Designing a minibinder against the putative nucleotidase BH1399

The target was BH1399, a putative nucleotidase from Halalkalibacterium halodurans. Its site combined a helical face, where a tryptophan lay among glutamates, with neighbouring loops bearing polar, charged and aromatic side chains. The binder was a helical miniprotein of 63 residues.

Target sequence: MTVRKQKRFGLDIDGTVTDPATFLPYLNEQFQKTLTLEDITDYDLTKSLGITSEEFWKWMEQHEQTIYKQAKKADGVDQVLEEWKQEHELIYITARASHLEEITKNWFEQQNLPFHHIELVGKHDKIEAIRTHEIDIFFEDKHDNAVAIAETFAIPVILMDTPYNRLPTPANVVRINHWTEAKAWVDEWLKRSGF

Starting binder: MLDGKEAIAEKALNYLDEYSEENGLSYDKEELDKIDDSNEEIYFVLKFFKEKGLEEQKDKVFQ

The predicted pose of the binder on its target:
């Protein structure tokens, strides 16, 4: 029997495992807009909404926990992660604040999504968590995070394509349109990596 | 980005630091370093200006 080296998958949550459009229905209702994800070409939603940072923050502060509880998973993500969980570690590294731990774990259970570890780094950048967990491959939806990780570590970074992350990336960032494409690329990478 | 609060908090904290340095004011940096929630960081900054009678700075906090 051949013993294969287990890999450690680092995964962002919001916009990667959750639907990147999660906040749009709520924002559209509140601010009387009809925005789609294709309209969101910048990380700063205040520009797309035509509101001030103070208006956005006050609304977010009041509603974010409910929206996190009700978030939809990204299309196709659950089948892919369930297969990888059988042979690899799934370690989620999220900018969510630590007080959101129970909400986050309950959401994974509600969605039938597997995990081995959930690291809520809050305001801290993800670099130290990635180093500490010895992550072999990372999944992100935010351009700046993907680039920072790719430039700091010689690991592949899967960037889930969205209108707000279409900027140039280093060679070890791999732009992916759907979780099934991610699975195909990663499974081929696993073969090259002696798995 | 689906959580734009971090950018707002960063701007607020930068303004607090700049204003405090320029005006010879201080704040509890140890308390601030313990905060891991962007909402609480923003509240920390707003509380600082309110307690010093500088409520007019609010618009610049969000700039």
């Amino acid at each position: 029997m051949t013993v294969r080296k287990q890999k450690r998958f680092g995964l962002d949550i919001d916009g990667t495992v959750t639907d990147p459009a999660t906040f749009l229905p709520y924002l559209n209702e509140q601010f009387q807009k009809t925005l789609t994800l294709e309209d969101i070409t910048d990380y700063d939603l205040t520009k797309s909404l035509g509101i001030t940072s103070e208006e956005f923050w006050k609304w977010m502060e009041q509603h974010e926990q409910t929206i996190y509880k009700q978030a939809k998973k990204a299309d196709g993500v659950d089948q892919v992660l369930e297969e990888w969980k059988q042979e690899h570690e799934l370690i989620y590294i999220t900018a969510r604040a630590s007080h959101l731990e129970e909400i986050t774990k309950n959401w994974f259970e509600q969605q039938n999504l597997p995990f081995h570890h959930i690291e809520l780094v809050g305001k801290h950048d993800k670099i130290e968590a990635i180093r500490t967990h010895e992550i072999d491959i990372f999944f992100e939806d935010k351009h700046d995070n993907a680039v920072a990780i790719a430039e700091t570590f010689a690991i592949p970074v899967i960037l889930m394509d969205t209108p707000y992350n279409r900027l140039p990336t280093p060679a070890n960032v791999v732009r992916i349109n759907h979780w099934t494409e991610a699975k195909a690329w990663v499974d081929e990478w696993l073969k090259r990596s002696g798995f | 980005m689906l959580d734009g609060k971090e950018a707002i908090a960063e701007k607020a904290l930068n303004y607090l630091d700049e204003y405090s340095e320029e005006n010879g004011l201080s704040y509890d940096k140890e308390e601030l370093d313990k905060i891991d929630d962007s909402n609480e960081e923003i509240y920390f900054v707003l509380k600082f200006f309110k307690e010093k009678g500088l409520e007019e700075q609010k618009d610049k906090v969000f700039q």

All structures and binding effects described here were computed, and none was measured in an experiment.

At the start, binder Ile8, Ile42, Tyr43, Leu46 and Phe62 gathered around target Trp57, while binder loop residues Ile35 to Asp37 met the target loops carrying Ser98 and Lys123. Each variant was made from the best design so far, called the reference, and compared with it.

1. Together, K5N, I35D and Y43V were predicted to impair binding. In the binder's first helix, Asn5 exchanged lysine's salt bridge with target Glu64 for contacts with Trp57 and Met60. In the third helix, Val43 barely reached target Trp57 and could not keep tyrosine's hydrogen bond to Glu61. Binder Asp35 preserved the backbone bond to target Lys123. The losses at positions 5 and 43 were plausible causes, though neither was isolated.

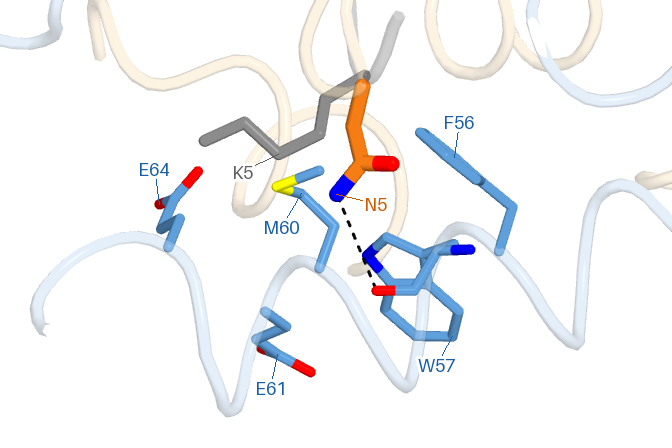
K5N, with the old side chain in gray, the new one in orange, and target residues including Trp57, Met60 and Glu64 in blue. Here and below, any dashes link polar atoms that lie close in one sampled model; the description keeps to bonds found in a majority of the models.

2. I42M left predicted binding about the same, and the starting design remained the reference. Methionine in the third helix rested against target Trp57 as isoleucine had, suggesting that either hydrophobic side chain could serve.

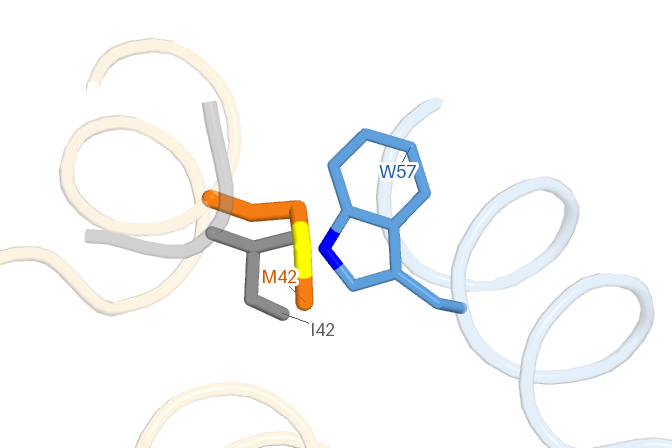
I42M beside target Trp57.

3. Combining D3F, N39F and I42M gave a slightly better predicted binder, which became the reference. In the binder's N-terminal loop, Asp3 had only grazed the target, whereas Phe3 settled against target Tyr43, Leu45 and Tyr164. In the third helix, Phe39 replaced asparagine's hydrogen bonds with packing across target Trp57, Met60, Glu61 and Glu64, while binder Met42 stayed on that tryptophan. The new rings may have buried more nonpolar surface, but this variant could not apportion the credit.

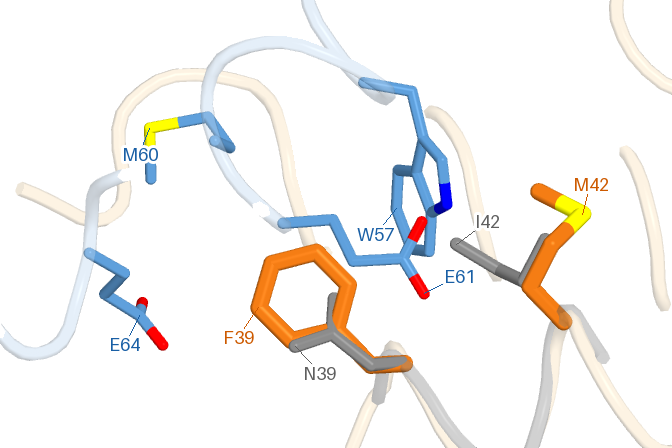
N39F and I42M with target Trp57, Met60, Glu61 and Glu64.

4. L2D was predicted to improve binding and was carried forward. Near the binder's N-terminus, Leu2 had lain against target Glu64, a nonpolar side chain beside an acid. Asp2 instead formed a salt bridge with target Lys142 and hydrogen-bonded to target Tyr43. A carboxylate probably suited these polar surroundings better, even though binder Glu6 lost its own bridge to that lysine.

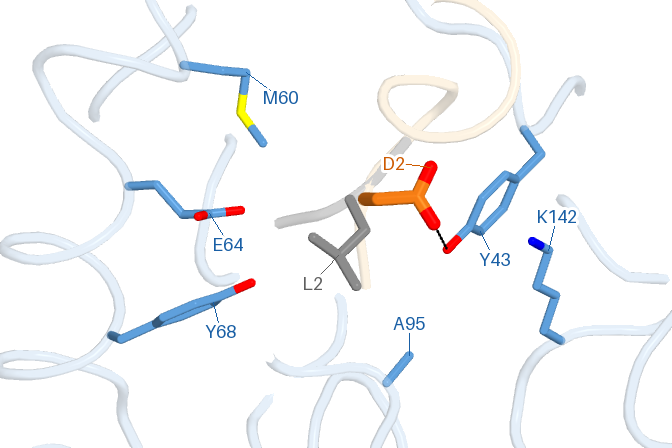
L2D among target residues including Tyr43, Glu64 and Lys142.

5. With G4Y, E21K and S38P, predicted binding hardly changed, and the reference stood. Binder Gly4 had skimmed target Tyr43, while Tyr4 hydrogen-bonded to the target backbone at Thr41 and Tyr43 and leaned on Leu45 and Phe56. The pose shifted, however, and binder Met1 left target Asp14, Pro20 and Tyr43 for Trp59, Met60 and Glu64, so gains and losses may have cancelled. Before and after, binder position 21 had no lasting contact and position 38 only a marginal one.

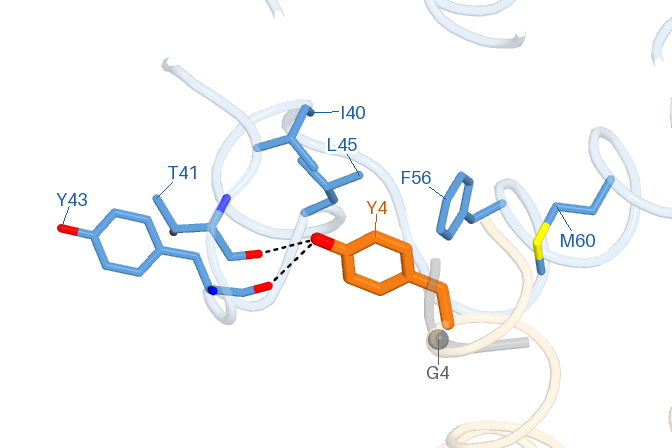
G4Y with target residues including Thr41, Tyr43, Leu45 and Phe56.

6. G4Y alone made a slightly poorer predicted binder and was not kept. The ring reached target Phe23, Tyr43, Leu45 and Phe56, but again the pose moved and binder Met1 changed partners. A side chain can add contacts of its own while costing its neighbours theirs.

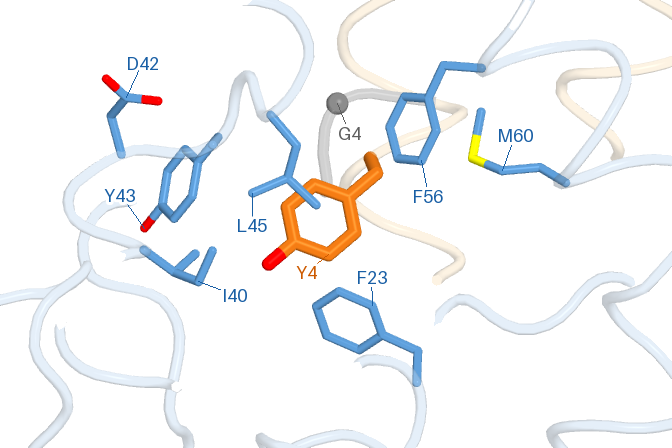
G4Y near target residues including Phe23, Tyr43, Leu45 and Phe56.

7. A7I had little effect on predicted binding, so the reference stayed. Ala7, in the first helix, had no steady partner, and isoleucine merely brushed target Asp44, apparently finding little to bury. Binder Asp2 also lost its salt bridge to target Lys142, a hint that this bridge alone might not explain the benefit of L2D.

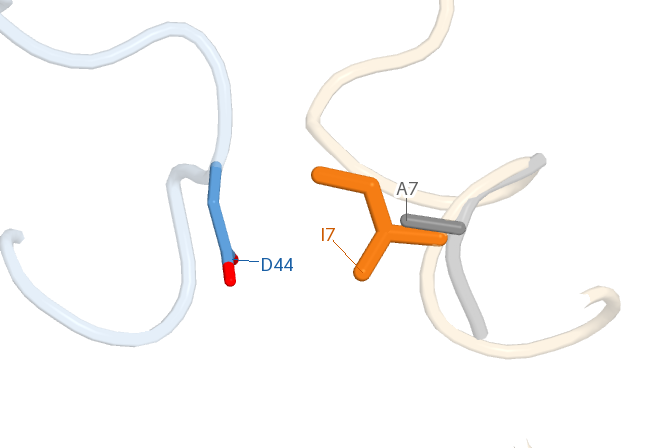
A7I beside target Asp44.

8. S38E was predicted to improve binding slightly and gave the new reference. In the third helix, Ser38 had scarcely reached target Trp57 and Lys123, whereas the longer glutamate lay against the tryptophan. Its methylene groups probably supplied the contact, since even a charged residue has a nonpolar stem. Elsewhere, binder Met1 and Gly4 gained backbone hydrogen bonds to target Asp14 and Tyr43, respectively, and binder Glu6 regained its bridge to target Lys142, any of which may have contributed.

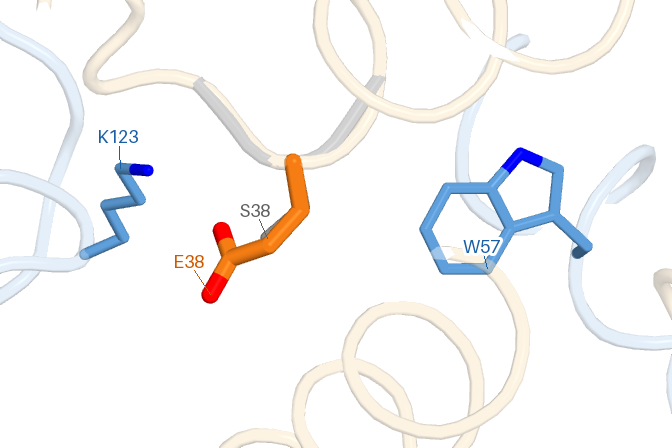
S38E with target Trp57 and Lys123.

9. The variant carrying G4Y, N14K and E38P was a poorer predicted binder. Binder Tyr4 contacted target Asp42, Tyr43, Leu45 and Phe56, but glycine's backbone pairing with that Tyr43 disappeared and the pose shifted. Binder Pro38 gave up most of glutamate's contact with target Trp57, while position 14, in the first helix, still had no stable partner. Losing Glu38 may have mattered, although the mutations were not separated here.

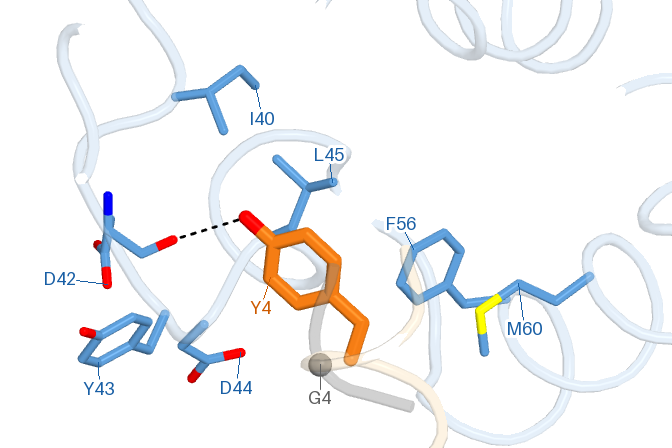
G4Y with target residues including Asp42, Tyr43, Leu45 and Phe56.

10. G4Y by itself, now on the Glu38 reference, was about neutral for predicted binding and was not adopted. Tyrosine touched target Ile40, Asp44, Leu45 and Phe56 and hydrogen-bonded to the backbone of Tyr43, while binder Met1 lost target Asp14 and Tyr164. This suggested that the previous decline involved E38P or N14K, perhaps in combination with the tyrosine.

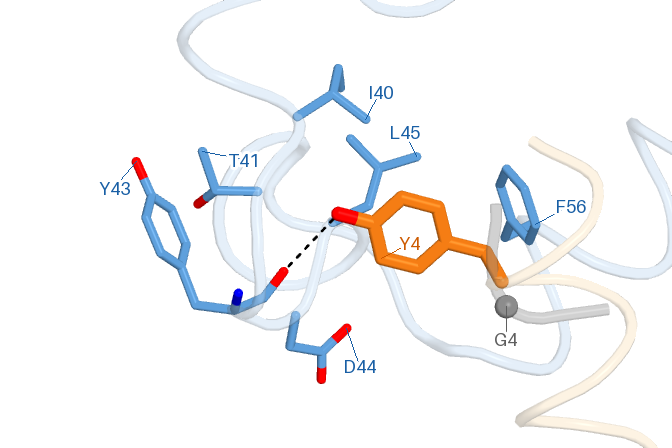
G4Y among target residues including Ile40, Tyr43, Asp44, Leu45 and Phe56.

11. F39S was predicted to impair binding. Binder Phe39 had spanned target Trp57, Met60, Glu61 and Glu64, whereas serine offered only a hydrogen bond to Glu61. An exposed hydrogen bond must compete with water, and it probably could not repay the loss of the ring's broad coverage.

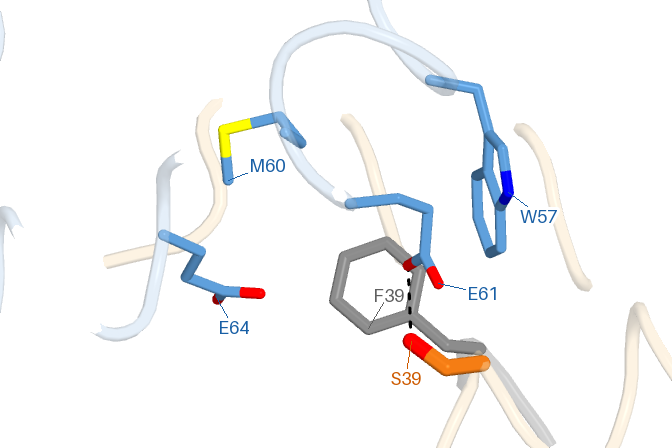
F39S facing target Trp57, Met60, Glu61 and Glu64.

12. D36W produced a far poorer predicted binder. Binder Asp36 had fitted against target Ala97 and Gly122, hydrogen-bonded to both the side chain and backbone of Ser98, and paired its own backbone with that of Lys123. The variant could not be placed reliably on the target, so its contacts were unknown. A bulky indole presumably could neither fit between these loops nor accept hydrogen bonds as the carboxylate had.

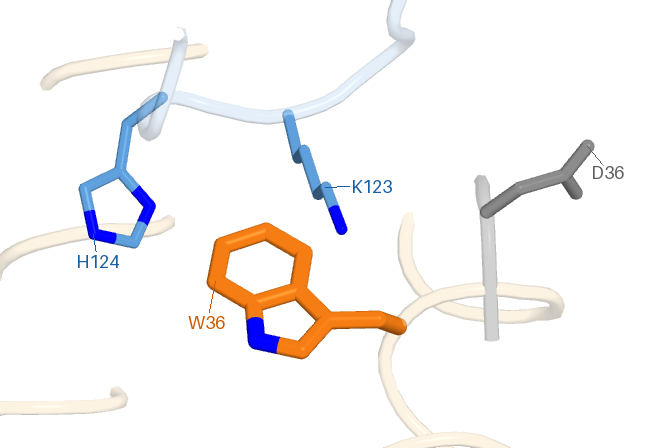
D36W near target Lys123 and His124, with the old binder laid onto the new pose.

13. K58W was predicted to impair binding. Binder Lys58, in the fourth helix, had formed a salt bridge with target Glu54 despite lying close to the target's own Lys58. Tryptophan found no lasting contact, so the lost attraction seemed to outweigh any relief from repulsion.

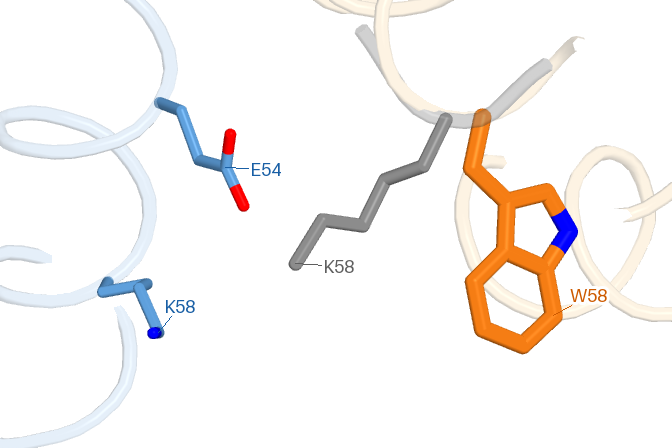
K58W with target Glu54 and Lys58.

14. F62H yielded a poorer predicted binder. Histidine in the fourth helix still met target Glu54 and Trp57, so its own contacts did not explain the result. Its smaller, more polar ring may have covered the tryptophan less well. Binder Glu38 also lost contact with target Trp57, and binder Lys58 lost its salt bridge.

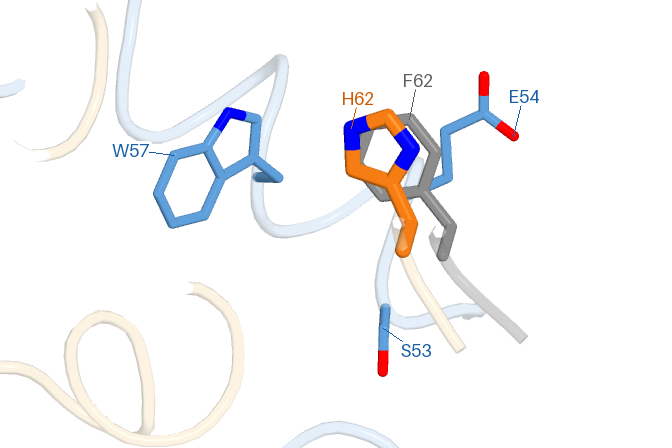
F62H beside target Ser53, Glu54 and Trp57.

15. Introducing F3D, F39S and K58L together was predicted to impair binding greatly. Binder Phe3 had nestled among target Phe23, Leu45 and Phe56. Asp3 kept the first of these and reached target Met60 and Tyr68, but brought its negative charge near Glu64. Binder Ser39 again bonded only to target Glu61, and binder Leu58 could not bridge to target Glu54. The decline exceeded that of F39S alone, suggesting an added cost from one or both of the other mutations.

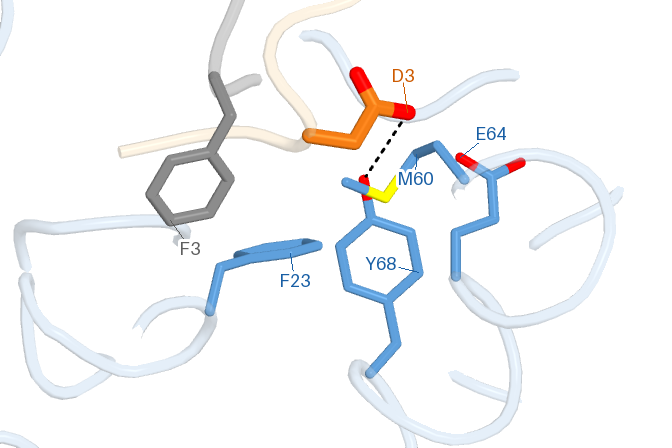
F3D with target Phe23, Met60, Glu64 and Tyr68, the old binder superimposed on the new pose.

16. The combination of D2L, D33E and M42I was a far poorer predicted binder. Binder Leu2 gave up the salt bridge to target Lys142 and lay against Asp14, Tyr68 and Arg96, while binder Phe3 lost target Phe56 and its backbone bond to Leu45. Position 33, in the second helix, remained at the fringe of target Lys123 and His124, and position 42 stayed on Trp57. Given the earlier single mutations at positions 2 and 42, D2L was the likeliest cause, though it was not isolated here.

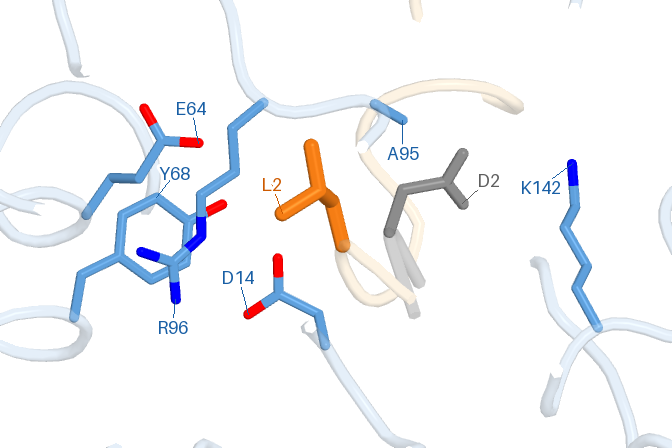
D2L among target residues including Asp14, Tyr68, Arg96 and Lys142.

The best design overall was variant 8, which carried L2D, D3F, S38E, N39F and I42M. It was a far better predicted binder than the starting design, and its interface was modelled with confidence.

Final binder: MDFGKEAIAEKALNYLDEYSEENGLSYDKEELDKIDDEFEEMYFVLKFFKEKGLEEQKDKVFQ

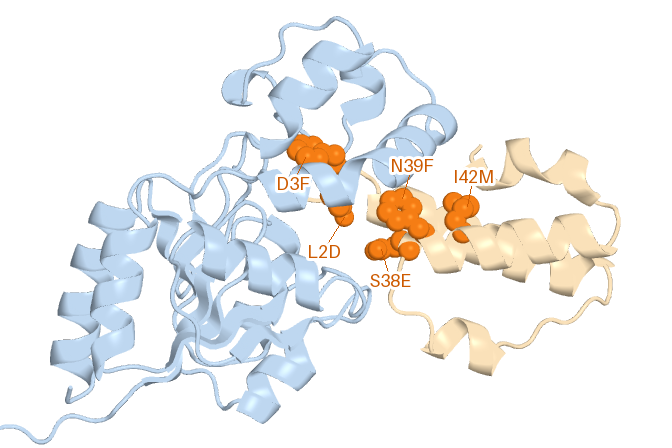
The final complex, with the target in pale blue, the binder in pale orange and side chains that differ from the start as orange spheres.

The predictions favored a binder that surrounded target Trp57 with nonpolar surface: phenylalanines at binder positions 39 and 62, supported by Ile8, the stem of Glu38, and methionine or isoleucine at 42. At the N-terminus, they favored an acidic residue at position 2 near target Lys142 and, less certainly, an aromatic one at position 3 against target Phe23, Leu45 and Phe56. The other preferred polar anchors were a compact aspartate at binder position 36, bonded to target Ser98, and a lysine at 58 facing target Glu54.

They disfavored tryptophan at binder positions 36 and 58, leucine at 2, and smaller polar replacements for the rings at 39 and 62. Extra bulk at positions 4 and 7 brought no predicted gain, even where it added contacts.